Designing a minibinder for a Neorhizobium flavin reductase

Our target is a flavin reductase from Neorhizobium, possibly just one domain of it. The site is an exposed strand, together with the helices and loops around it. Every structure and outcome here comes from computation, and none has been confirmed by experiment.

Target sequence: MRIFRHVENRELSVCLQSDEIRRSDAVLIATPEYNRSVPSGLKNAIDVGSRPPFQRVWDGLPTAVVSVSPYKLGGFGANHHVRQSLVFLNMPVMQQPEAYLPEVAVMFDDQNRIKSPETRDFLAKVIGSFANWVALIRGEDARARTGQDKRQFENA

Starting binder, 87 residues: MRTAHIIVSLDAGKVREAIRRGEPLPGDPEVVEPFPVDATEEKLLEILELMLKLAYMAGSEELDKRSEEFRRQYIEVWEQLERVVNE

A model of the two together, with the target as the first chain:
């Protein structure tokens, strides 16, 4: 999905967000850090999405968090404040690798690609680990949901 | 992985509209819209790079200084992300 200009109505935007989350296999969060903490926009999105009956939508979704900052701590504060919120929402967050990206102001080339091969390789590992995390959480969950009537395909 | 839902932690919609209309930037990002993405790992990496760039630019004082070049670049990165997501 992409960000829509036609979702100017907040009520419509909330409905679309819930439906899209319900259909998703996982959540990848990319966040800057404002004042050592979560940007207000991200916190609001988490809060709006946690309203009843919304709890089922976030619940159990595998998640990864990547933070950026122009400073050396790479958004460590925002990253962990987000993780703390996800604990309450029962979202299984990928624990390793941890991703805190410092010095974001000089990170990108003229094509908006990350300049450092080492940083690109690290993010590729984050994405690969995230894919494995999603497979682990969703695969286990899928077997539990379907195990009542089709046990034999789990034993193959 | 068949589908991922990506949340950009900035009010990209409000910032983009303010730039397009020539209005003051919102002082506090209010809404981050999620992206459900049906993507390979390689596509997710491209998307993540652009999301990290947007996250940095949205908080930059250069947007507050009304640099027309910086604001134009912000819109271009957003359009690049939309293209990658929809390809």
């Amino acid at each position: 999905m992409r960000i829509f200009r036609h979702v100017e109505n907040r009520e419509l935007s909330v409905c679309l967000q819930s439906d899209e989350i319900r259909r998703s296999d996982a959540v990848l969060i990319a966040t800057p850090e404002y004042n050592r903490s979560v940007p207000s926009g991200l916190k609001n999105a988490i809060d709006v999405g946690s309203r009843p009956p919304f709890q089922r939508v976030w619940d159990g979704l595998p998640t990864a968090v990547v933070s950026v900052s122009p400073y050396k701590l790479g958004g460590f504060g925002a990253n962990h404040h987000v993780r703390q919120s996800l604990v309450f929402l029962n979202m299984p967050v990928m624990q390793q690798p941890e991703a805190y990206l410092p010095e974001v102001a000089v990170m990108f080339d003229d094509q908006n690609r990350i300049k450092s091969p080492e940083t690109r390789d690290f993010l590729a590992k984050v994405i690969g680990s995230f894919a494995n995390w999603v497979a682990l959480i969703r695969g286990e969950d899928a077997r539990a949901r379907t195990g009542q009537d089709k046990r034999q395909f789990e034993n193959a | 992985m068949r589908t991922a839902h990506i949340i950009v932690s900035l009010d990209a919609g409000k910032v983009r509209e303010a730039i397009r209309r020539g209005e003051p930037l919102p002082g506090d990002p209010e809404v981050v819209e999620p992206f459900p993405v049906d993507a390979t790992e390689e596509k997710l990496l491209e998307i993540l790079e652009l999301m990290l760039k947007l996250a940095y630019m949205a908080g930059s004082e250069e947007l507050d200084k009304r640099s027309e070049e910086f604001r134009r670049q912000y819109i271009e990165v957003w359009e690049q992300l939309e293209r990658v997501v929809n390809e």

At the start, the binder's first strand makes a backbone hydrogen bond from His5 to target Ala26. Its second helix lays Leu44, Leu45, Leu48 and Leu52 against a greasy target surface that includes Val66, Leu123 and Ile127, while binder Glu49 pairs with target Arg113 and Arg120.

Trial 1. We begin with V37F, which is predicted to leave affinity about where it is. The position is on the binder's second strand, and neither valine nor the larger phenylalanine touches the target consistently. The pose shifts, but we keep the starting design.

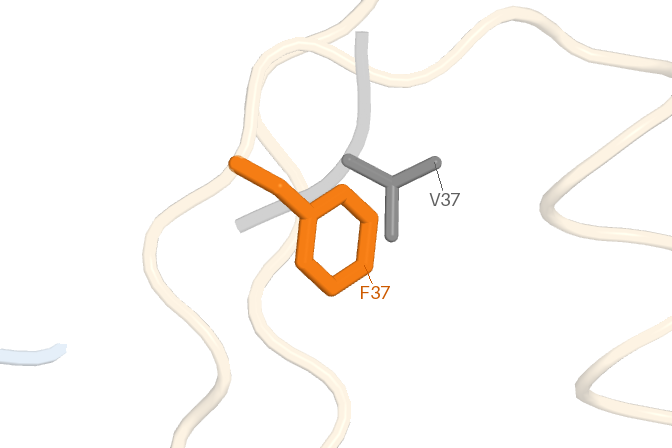
V37F, with no target residue near enough to draw; close-ups show the old side chain in gray, the new in orange and target residues in blue. Each close-up shows one of several predicted models, with close polar atoms joined by dashes; the discussion ignores those that don't recur across predictions.

Trial 2. When E82D is applied, predicted binding holds steady. Glu82, in the binder's fourth helix, has no lasting target contact; the shorter aspartate rests against target Ile3 in a shifted pose. A charged group is probably a poor partner for isoleucine, and we leave the substitution behind.

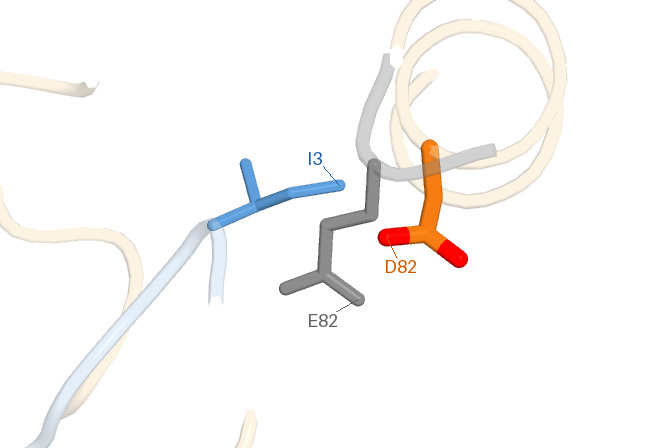
E82D beside target Ile3.

Trial 3. With E17V, the starting design is expected to be roughly matched. This trades an acid for a hydrophobic side chain in the binder's first helix, but neither engages the target. Although the pose is different, the starting design stays.

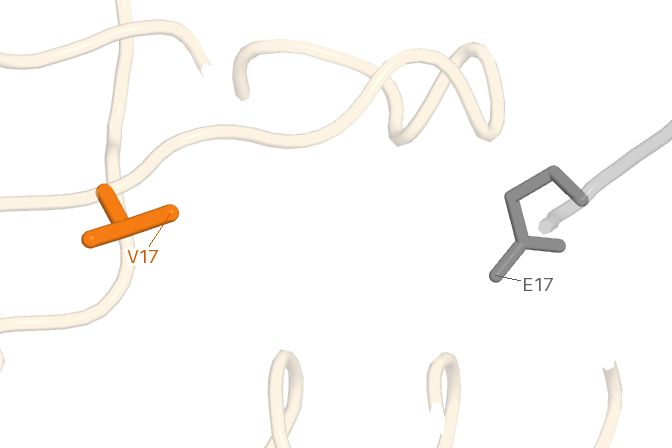
E17V, with no target residue close enough to show.

Trial 4. For I6A, the forecast is little change in affinity. Ile6, on the binder's first strand, only grazes target Leu28, and alanine grazes Ala26 and Leu28. The pose shifts and binder Leu48 picks up target Val66. There seems to be little packing to lose in this pose, and we keep isoleucine.

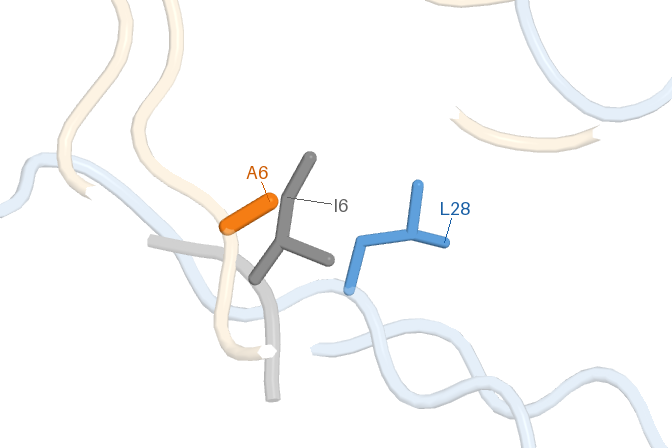
I6A near target Leu28.

Trial 5. Apply G13E and E30N together, and modelled binding strengthens. Position 13, in the binder's first helix, has no steady target contact either way. On the second strand, Asn30 brushes target Gly41, where glutamate had no lasting partner. The pose shifts, and binder Arg2 gains backbone hydrogen bonds with target Asp25, while coming near the like charge of target Arg23. Better strand pairing may explain the gain, though we cannot credit either substitution alone. Both carry forward.

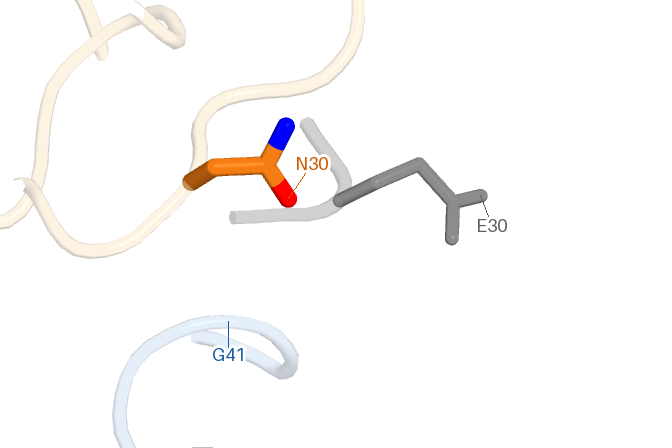
E30N near target Gly41.

Trial 6. With H5N, the best design so far should be outperformed in predicted binding. His5, on the binder's first strand, lies against target Leu28, which the smaller asparagine hardly reaches. Binder Leu44 now packs there, and binder Arg2 gains a salt bridge to target Glu20 and contact with Ser24; binder Ala55 loses target Pro32. Perhaps removing the ring makes room for a better hydrophobic partner for Leu28. Asn5 carries forward.

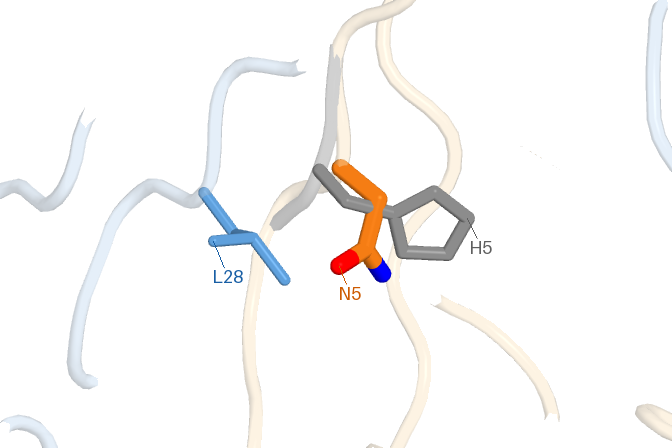
H5N beside target Leu28.

Trial 7. For I6M, we expect much the same affinity. By now binder Ile6 is nestled against target Val27, Ile29 and Trp58, and its backbone hydrogen-bonds to Leu28 and Ala30. Methionine, also hydrophobic, preserves all of this, although binder Glu49 loses its salt bridge to target Arg113. We stay with isoleucine.

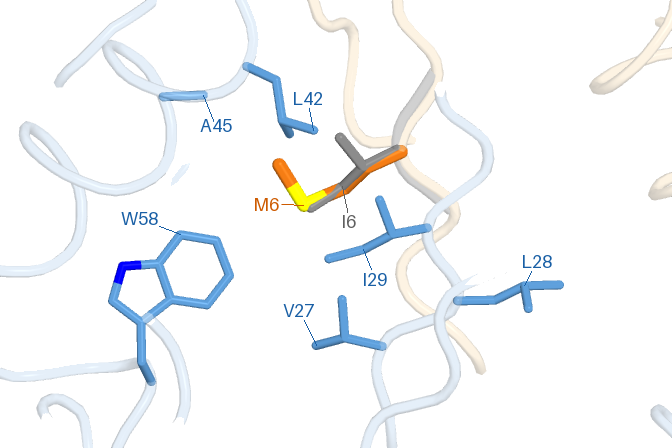
I6M among target Val27, Leu28, Ile29 and Trp58.

Trial 8. When E33L is applied, binding is predicted to weaken. Glu33, on the binder's second strand, lightly touches target Arg5; leucine finds no steady partner. The pose shifts, and despite some new contacts, binder Met1 loses target Val134 and binder Arg2 loses target Glu20 and Ser24. The acid may help position the strand by attracting the arginine, even at that slight contact. Glu33 stays.

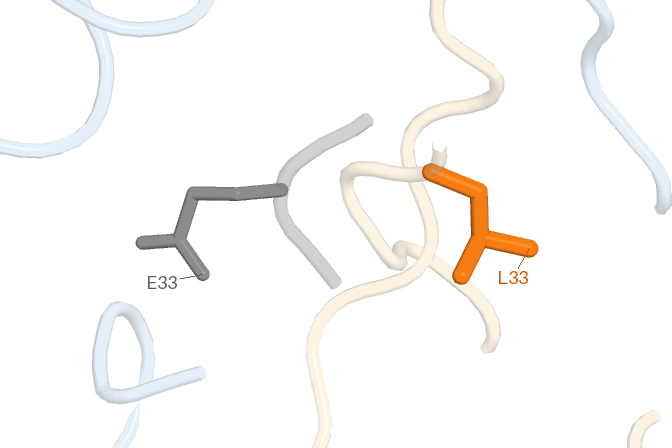
E33L, with no target residue near enough to appear.

Trial 9. With M1L, the model has the best design so far about equalled. At the tip of the binder's first strand, both side chains cover target Ala131 and Val134, suggesting that either hydrophobic shape will do. Binder Glu82 loses contact with target Ile3, and we retain methionine.

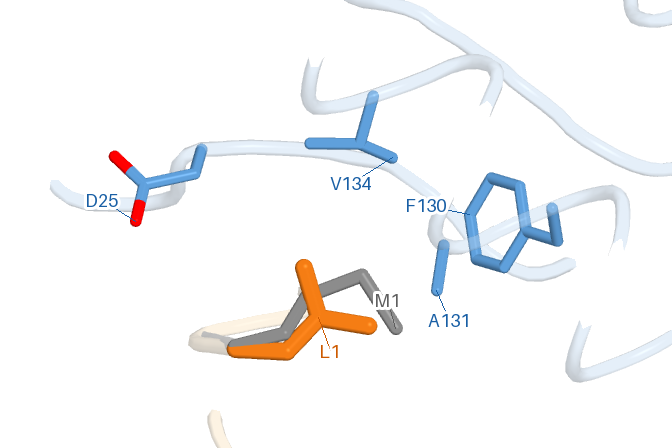
M1L by target Phe130, Ala131 and Val134.

Trial 10. The prediction for V8S is essentially unchanged affinity. Val8, on the binder's first strand, sits against target Pro32, Pro39 and Leu42; small, polar serine keeps only Pro39. Meanwhile, binder Ala55 reaches target Pro32, and the backbone of binder Gly59 hydrogen-bonds to target Tyr34, which may compensate. Valine remains.

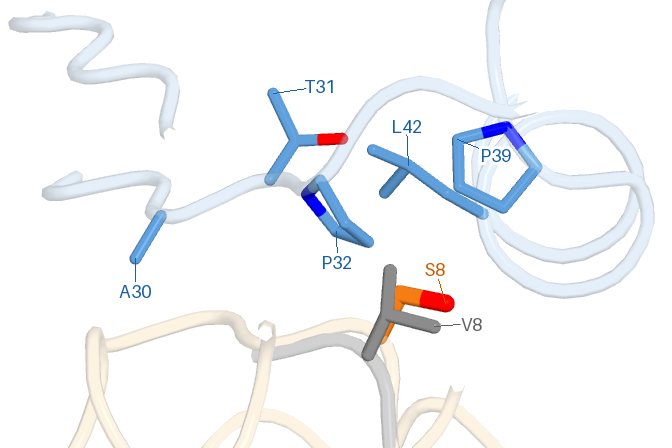
V8S near target Pro32, Pro39 and Leu42.

Trial 11. Combine A4S and M51Q, and computed binding stays about level. Ser4 keeps the backbone bonds that binder Ala4 makes with target Ala26 and Leu28, adding contact with Ile21 and a hydrogen bond to Ser24. In the second helix, binder Met51 packs against target Leu28 and Ala30, whereas polar glutamine only skims Ala30. Other contacts come and go, including loss of the salt bridge between binder Arg2 and target Glu20. The effects might cancel; neither substitution is kept.

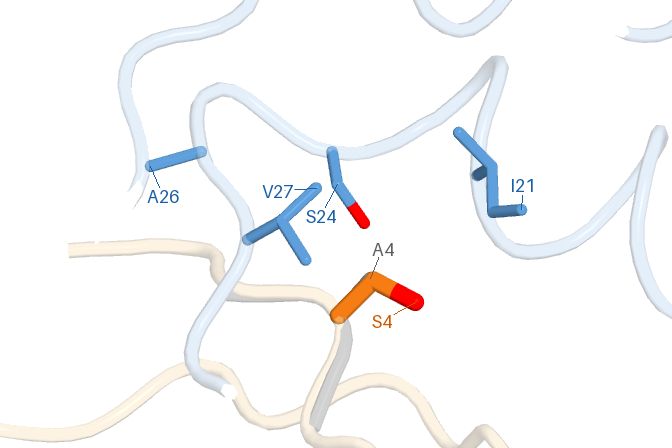
A4S with target Ile21, Ser24, Ala26 and Val27.

Trial 12. With P34I, the best design so far is expected to be surpassed. Pro34, on the binder's second strand, just reaches target Gln17 and Ile21, while isoleucine packs properly against Ile21. That hydrophobic match is a plausible reason, and a branched side chain also generally suits a strand better than proline does. Ile34 carries forward.

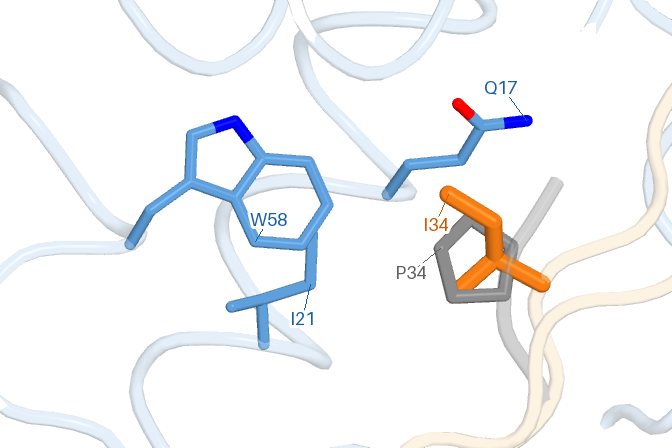
P34I with target Gln17, Ile21 and Trp58.

Trial 13. For V8F with G59A, the outlook is similar predicted affinity. Binder Phe8 keeps target Pro32 and Pro39 and exchanges Leu42 for Tyr34. In the binder's second helix, Ala59 presses on target Pro32 and Tyr34, where glycine only skirted Tyr34. But binder Ile34 loses target Ile21. The added bulk seems to fit without net benefit, so we keep neither change.

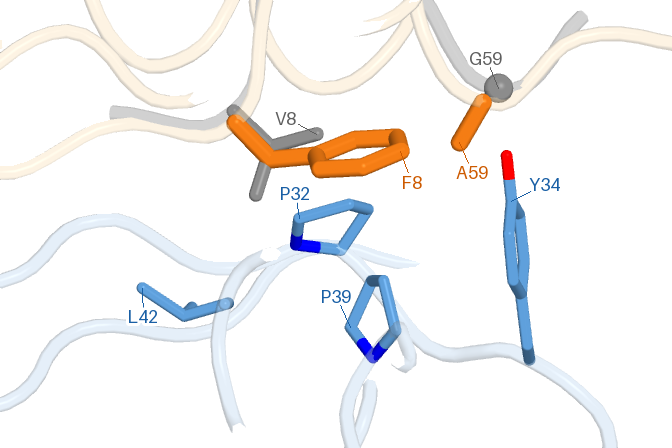
V8F and G59A with target Pro32, Tyr34, Pro39 and Leu42.

Trial 14. When A4V is applied, predicted binding weakens sharply. Binder Ala4 bonds through its backbone to target Ala26 and Leu28; valine keeps only the Ala26 link, and binder Ile6 loses target Trp58. Since serine preserved both links, the likely problem is valine's branched bulk prying the strands apart. Alanine stays.

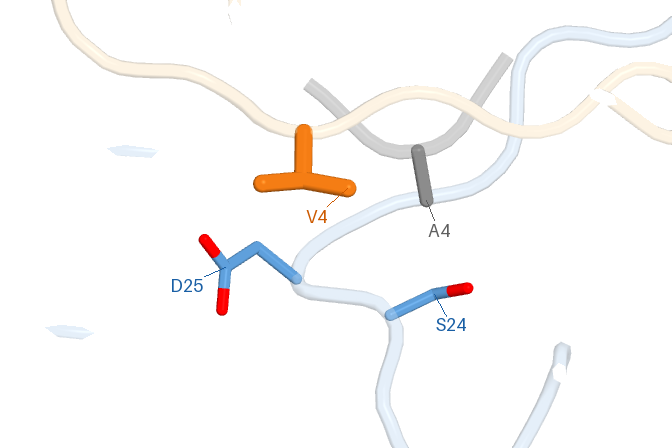
A4V near target Ser24 and Asp25.

Trial 15. With A4S and V8A, the best design so far should be about matched in modelled binding. Binder Ser4 again preserves the strand pairing and hydrogen-bonds to target Ser24. Binder Ala8 keeps target Pro32 and Pro39, gives up Leu42 and adds a backbone bond to Ala30. Binder Ile34 loses target Ile21. Small side chains appear acceptable at both positions, but neither is adopted.

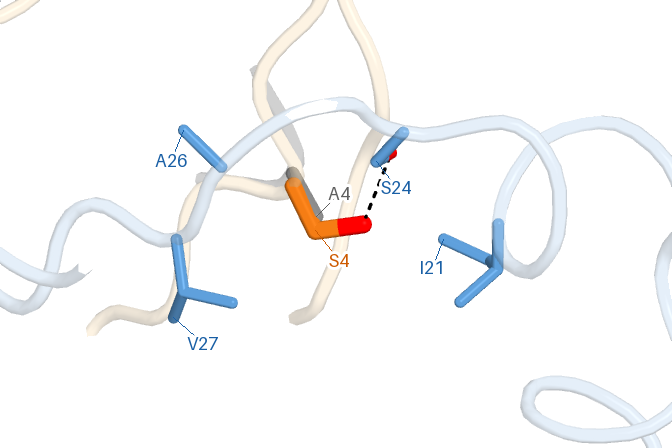
A4S beside target Ile21, Ser24, Ala26 and Val27.

Trial 16. For V32A, we again expect little difference in affinity. Val32, on the binder's second strand, fits against target Gly41, Leu42 and Ala45; alanine only brushes these, along with Arg5 and His6. Binder Lys53 gains target Asn112, while binder Ile34 loses target Ile21. The contacts don't explain why the looser packing costs so little. We keep valine.

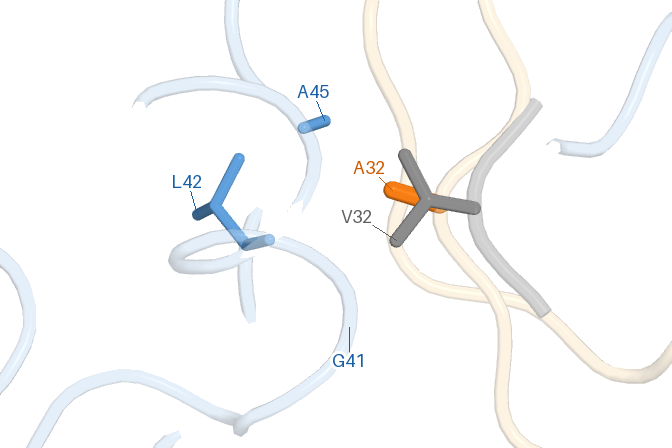
V32A with target Gly41, Leu42 and Ala45.

The overall best is the design from trial 12, carrying H5N, G13E, E30N and P34I. It is predicted to bind far better than the start, with a confidently modelled interface.

Final sequence: MRTANIIVSLDAEKVREAIRRGEPLPGDPNVVEIFPVDATEEKLLEILELMLKLAYMAGSEELDKRSEEFRRQYIEVWEQLERVVNE

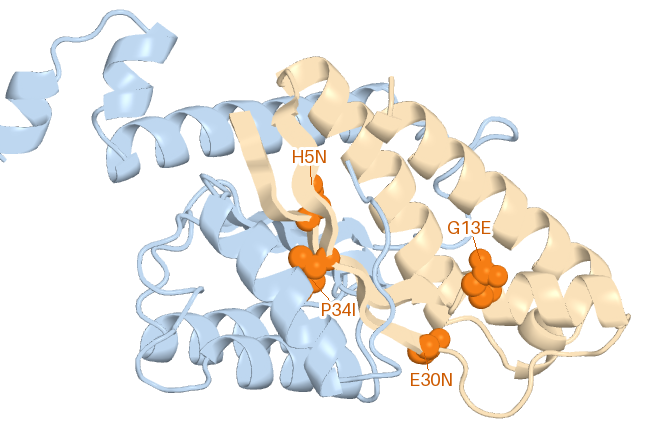
The final complex, target in pale blue and binder in pale orange, with side chains that differ from the start as orange spheres.

So what does this target want? The predictions favor a binder strand paired along target Asp25 to Ala30, through the backbones of binder positions 2, 4 and 6. Position 4 should be small, alanine or serine, and valine there is the clearest thing to avoid. Asparagine is preferred to histidine at 5. Methionine and either branched alternative tested, leucine at 1 or isoleucine at 6, serve about equally, while position 8 tolerates several sizes.

On the second strand, the predictions favor glutamate over leucine at 33, near target Arg5, and isoleucine over proline at 34, near target Ile21, although that last contact can disappear without an evident net cost. Glu13 and Asn30 are supported only as a pair.

Finally, the modelled interface retains binder Leu44, Leu45, Leu48 and Leu52 on the target's hydrophobic surface, with binder Glu46 and Glu49 meeting target Arg113, and Glu49 also Arg120. These positions were never varied, so their support comes from the structures alone. Adding hydrophobic groups that don't reach the target, as at 17 and 37, brings no predicted benefit.